# Varying an antibody Fv against FliW

Our target is flagellar assembly factor FliW from Carboxydothermus hydrogenoformans: MFILRLFSPAFGEIEADESQIFSFPEGLPGFSHLKKFLLIRHRDNSPFFFLIAIDEPEIYFILIEPSRLLADYHVELSCEQQGLLHLSEETPVLSLNIVRIPPEAKEMIINLKAPVVFNLQEKIARQIILDADYPVRYPIPLSKVKEKADAGTK

Our starting Fv, numbered sequentially along each chain, is: VH: QVQLVQPGAEVKKPGTSVKLSCKASGGTFSDYAMDWVRQAPGQGLEWIGEIIPIYGTANYAQKFQGRATLTVDKSTSTAYMELSSLRSEDTAVYYCAREDWYYSGTYGMDVWGQGTLLTVSS VL: DIVMTQSPDSLAMSLGERVTLNCKASQSVDRYLSWYQQKPGQSPKLLIYGASKRATGVPDRFSGSGSATDFTLTISSVQAEDVADYHCQQYHSYPLTFGQGTKLEIK

Every structure and outcome here is a computed view of the interface, and none comes from a laboratory measurement.

## The CDR3 loops

We begin with light-chain L96->M, in CDR-L3, where the leucine only grazes target R137. If we introduce this mutation, what we see is steady predicted binding. Methionine grazes the same arginine, so one aliphatic side chain seems to do as little as the other. A few contacts shift elsewhere, and the starting design remains our parent, the best design so far.

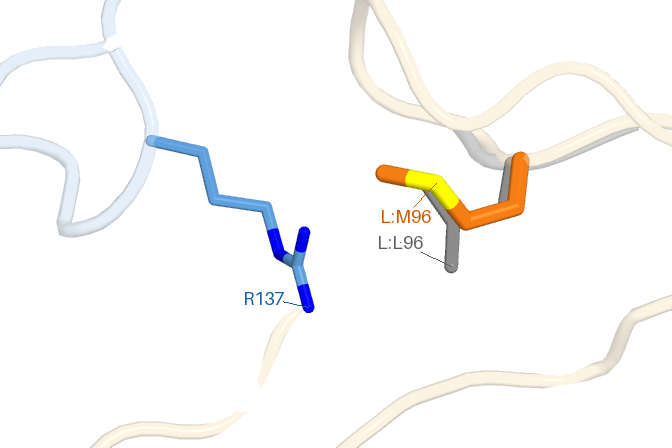
Light-chain L96->M beside target R137, with the old side chain gray, the new one orange and target residues blue. Here and below, any dashes link polar atoms that lie close in one sampled model; only those that persist from model to model count as bonds in the text.

Next is heavy-chain Y103->F, in CDR-H3, where the tyrosine brushes target F61 and R100. With this mutation, predicted binding comes out about equal to the parent's. The variant has no reliable pose, so we cannot read its contacts, though the result suggests that the hydroxyl adds little. We keep the tyrosine.

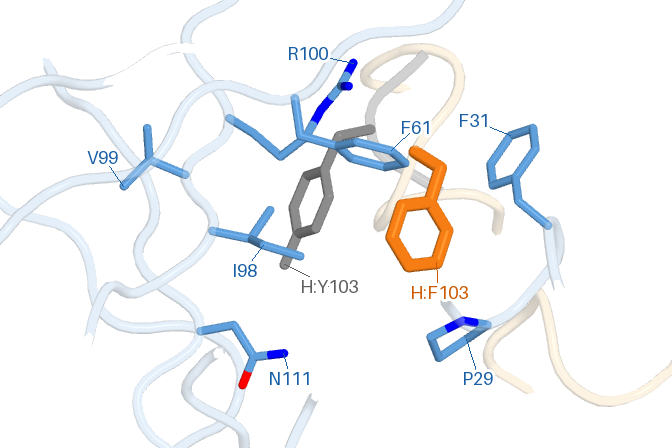
Heavy-chain Y103->F, with target residues including F61, I98 and R100.

Now we change the binder by light-chain L96->W, again replacing the leucine at the edge of target R137. The predicted outcome for binding is an improvement, and this variant becomes the parent. Tryptophan packs against R137, plausibly because a broad aromatic face suits the flat, positive guanidinium group better than leucine or methionine does. The gain comes despite losses elsewhere, including the hydrogen bond from light-chain Y32 to the backbone of target R100.

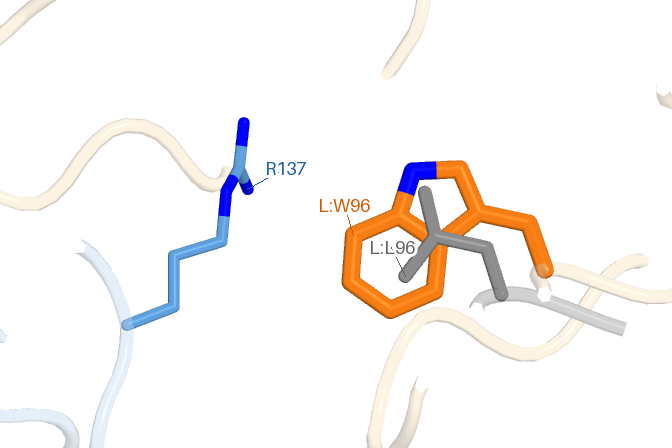
Light-chain L96->W beside target R137.

## Light-chain CDR1 and CDR2

Take light-chain G50->S, in CDR-L2, where glycine makes no consistent contact with the target. Looking at this variant, the predicted binding verdict is neutral. Serine just reaches target P102, probably too lightly to matter, and some heavy-chain packing rearranges. The parent stays.

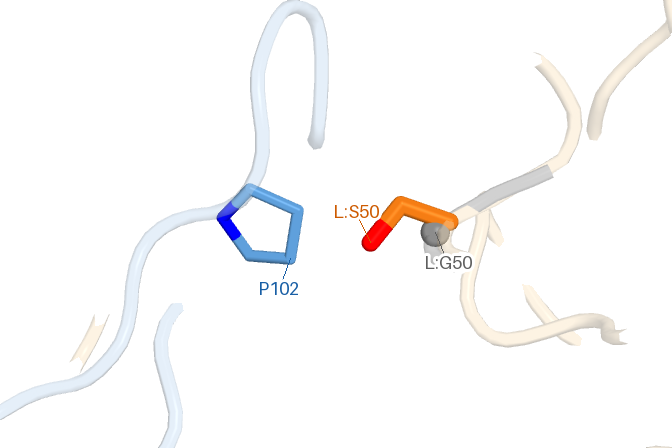
Light-chain G50->S beside target P102.

Light-chain G50->E puts a long, acidic side chain on that same unengaged position. This mutation is predicted to disfavor complex formation strongly, so we leave it behind. The variant cannot be placed on the target with confidence. Glutamate may be too long for a space that tolerates serine, but we have no contacts to confirm that.

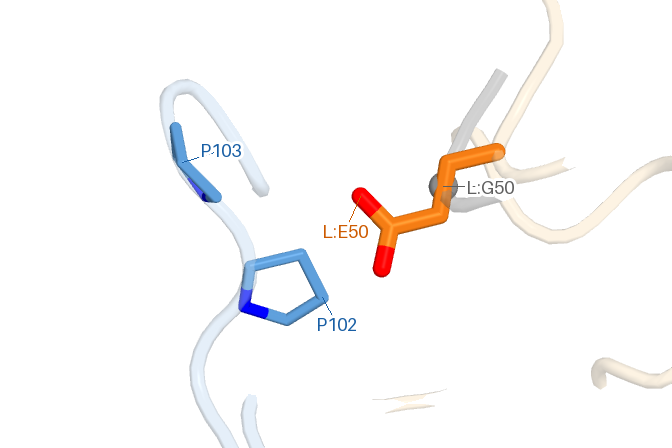
Light-chain G50->E, with target P102 and P103.

In CDR-L1 we try light-chain Y32->L. The tyrosine lies against target P102, E107 and I109 and hydrogen-bonds to the backbone of E107. If we put leucine here, we see modelled binding hold steady.

Leucine retains only the packing on P102. Meanwhile other contacts come and go, with heavy-chain Y55 gaining a hydrogen bond to target Q127 and heavy-chain Y107 reaching target P102. Those gains may offset the losses. Tyrosine stays in the parent.

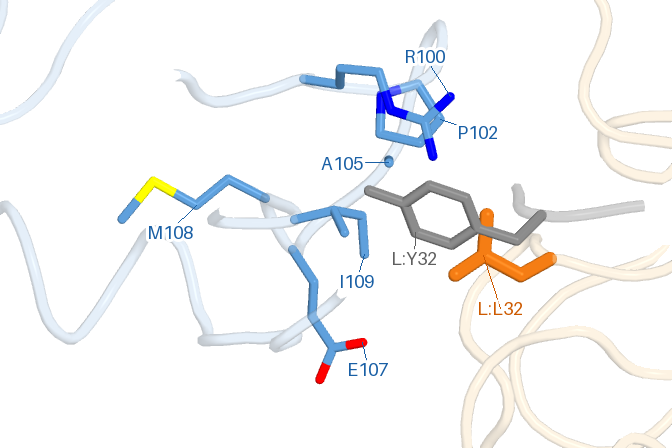
Light-chain Y32->L, with target residues including P102, E107 and I109.

Light-chain G50->D takes us back to the glycine that has no steady partner. With aspartate, predicted binding comes out far stronger than for the parent, and we carry it forward.

The aspartate forms a salt bridge with target R100 and rests against P102. Compare our substitutions here: serine is short but uncharged, glutamate is charged but longer, and aspartate is both short and charged. The likely lesson is that this site rewards a negative charge only when it is held at a suitable distance from the backbone.

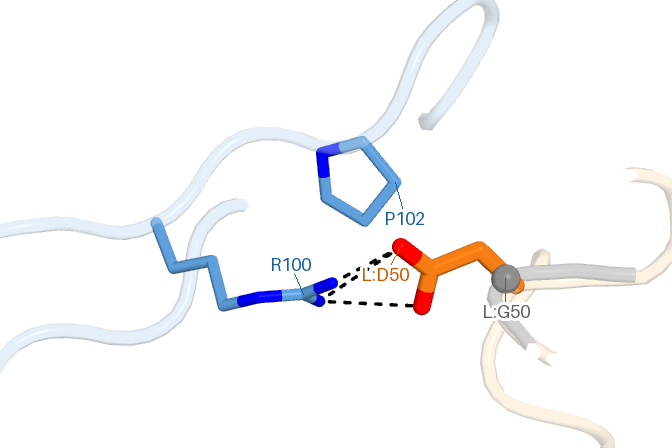
Light-chain G50->D, with target R100 and P102.

## Around target R137

Our next change is heavy-chain E99->W, in CDR-H3, where glutamate makes a salt bridge with target R137. The computed outcome for binding is a steep decline, and we keep the glutamate. No dependable pose emerges, so we can only infer that losing the charge pair, adding bulk, or both are responsible. A tryptophan near an arginine is evidently no general recipe.

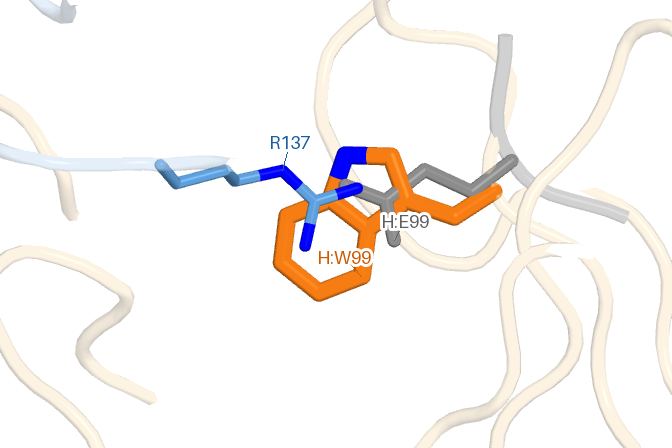
Heavy-chain E99->W, with target R137.

Light-chain W96->E makes the opposite exchange, replacing the ring that packs against target R137. Here the verdict on predicted binding is neutral. Glutamate forms a salt bridge with that arginine, so charge pairing appears to stand in for aromatic packing. Both engage a residue that leucine and methionine hardly reach. With nothing gained, the parent retains tryptophan.

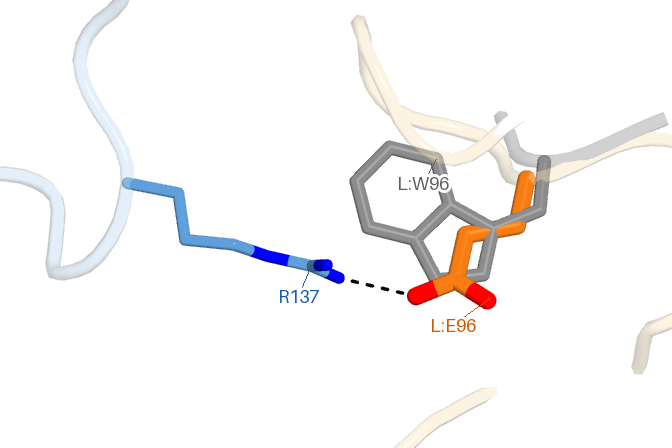
Light-chain W96->E beside target R137.

Back in CDR-H3, heavy-chain W101->D removes a ring that, in the current parent, sits against target V136 and R137. By the prediction, this likely leaves complex formation unaffected, and the parent is unchanged. Aspartate only skims target P29 and F31, while heavy-chain Y103 picks up a hydrogen bond to target Q127. The tryptophan may be contributing less than its size suggests.

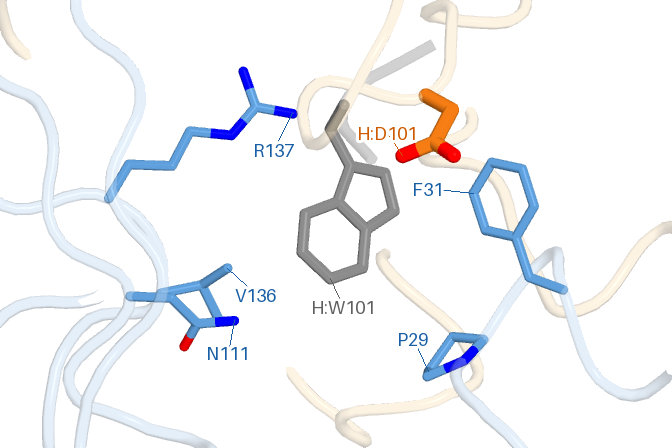
Heavy-chain W101->D, with target P29, F31, N111, V136 and R137.

Heavy-chain W101->Y offers a smaller aromatic ring in place of that same tryptophan on target V136 and R137. If we introduce it, we see slightly tighter predicted binding, enough to make this the parent. Yet tyrosine makes only glancing contact with R137, so the contacts do not explain the gain. Together with the aspartate variant, it suggests that close packing from this position is dispensable.

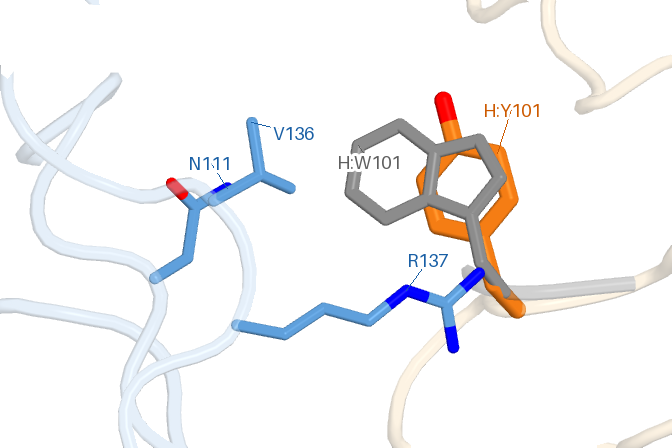
Heavy-chain W101->Y, with target N111, V136 and R137.

## Heavy-chain CDR2 and the middle of CDR3

Consider heavy-chain G105->W, at a CDR-H3 glycine that lightly touches target R100. With this mutation, modelled binding comes out weaker than for the parent, so glycine stays.

The tryptophan does find packing, against target Y60 and F61, and other contacts appear too. But heavy-chain E50 and E99 lose their salt bridges to target R137, and heavy-chain Y107 loses its hydrogen bond to it. Making room for the ring probably shifts the interface at a cost the new contacts cannot repay.

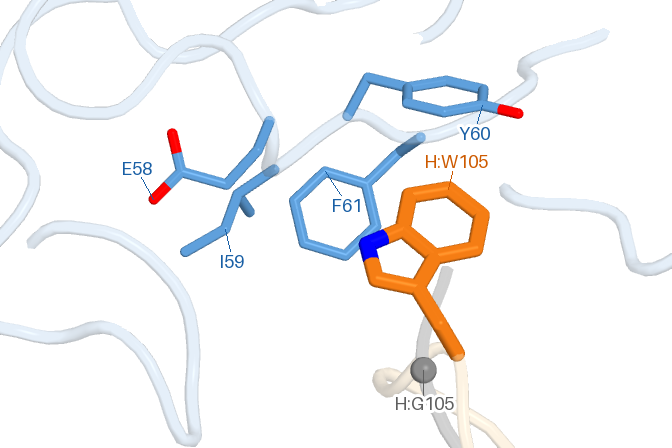
Heavy-chain G105->W, with target E58, I59, Y60 and F61.

In CDR-H2, the change is heavy-chain Y55->H. This tyrosine hydrogen-bonds to target N111 and nestles against A114, I129 and V136. The predicted outcome for binding is a large decline, and we retain tyrosine.

The variant's pose is too uncertain to interpret. Still, histidine is shorter and more polar, so it may be unable either to cover that hydrophobic patch or to reach the asparagine as the tyrosine does.

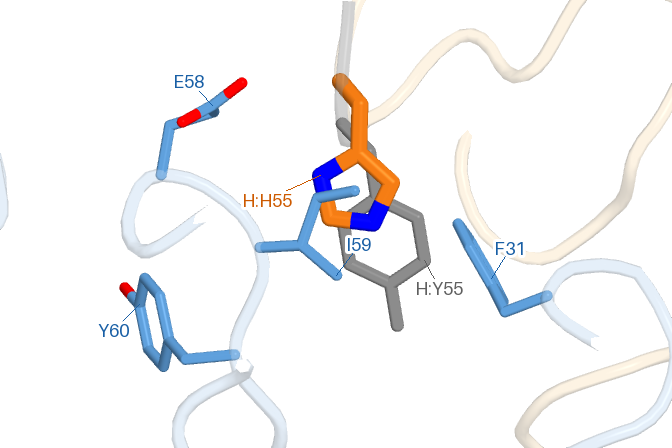
Heavy-chain Y55->H, with the parent laid onto the variant's pose and target F31, E58, I59 and Y60 drawn.

Heavy-chain Y103->W returns us to CDR-H3. In the current parent, this tyrosine packs against target F61, I98, V99 and R100. Looking at the tryptophan variant, the predicted binding verdict is slightly favorable, and we adopt it.

The new ring keeps target I98 and R100, leaves F61 and V99, and reaches I109, N111, V136 and R137. Its larger surface may bridge these hydrophobic residues and arginines a little better. That would fit the neutral phenylalanine variant, which adds no size, although that comparison uses an earlier parent.

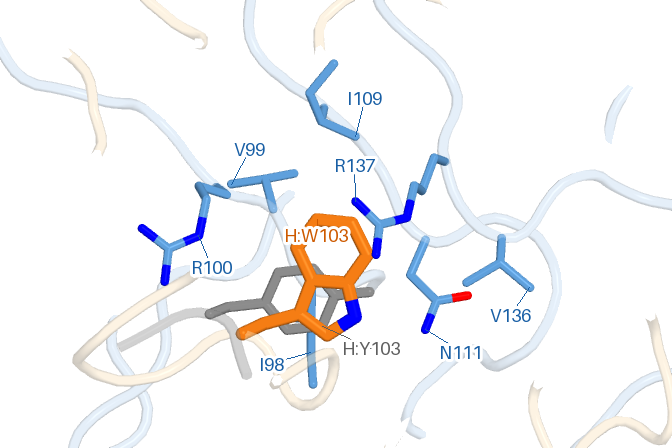
Heavy-chain Y103->W, with target residues including I98, R100, I109, V136 and R137.

## The whole interface

The best design overall is: VH: QVQLVQPGAEVKKPGTSVKLSCKASGGTFSDYAMDWVRQAPGQGLEWIGEIIPIYGTANYAQKFQGRATLTVDKSTSTAYMELSSLRSEDTAVYYCAREDYYWSGTYGMDVWGQGTLLTVSS VL: DIVMTQSPDSLAMSLGERVTLNCKASQSVDRYLSWYQQKPGQSPKLLIYDASKRATGVPDRFSGSGSATDFTLTISSVQAEDVADYHCQQYHSYPWTFGQGTKLEIK

It carries light-chain L96->W and G50->D together with heavy-chain W101->Y and Y103->W. Its predicted binding is far better than that of the starting design, and its interface is modelled with moderate confidence.

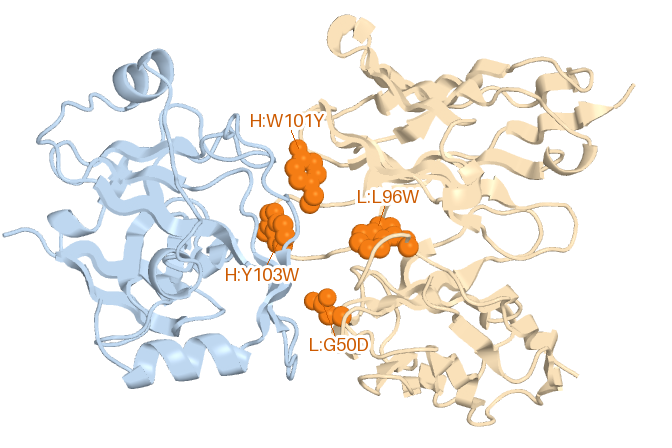
The whole final complex, with the target pale blue, the binder pale orange and side chains that differ from the start as orange spheres.

So what does FliW want from a binder? The predictions favor well-placed partners for target R100 and R137. For R100, that means a short acid, aspartate, at light-chain position 50, the largest single gain we see. For R137, it means glutamate at heavy-chain position 99, plus tryptophan or glutamate at light-chain position 96.

They also favor aromatic cover for the hydrophobic surface: tyrosine at heavy-chain position 55, over target A114, I129 and V136, and by a small margin tryptophan at heavy-chain position 103. Heavy-chain position 101 is more forgiving, with a slight preference for tyrosine, and light-chain position 32 accepts either tyrosine or leucine.

They advise against the longer acid at light-chain position 50, histidine at heavy-chain position 55, and bulky tryptophan at heavy-chain positions 99 and 105. On this target, new packing looks most useful when it leaves the salt bridge from heavy-chain E99 to target R137 in place.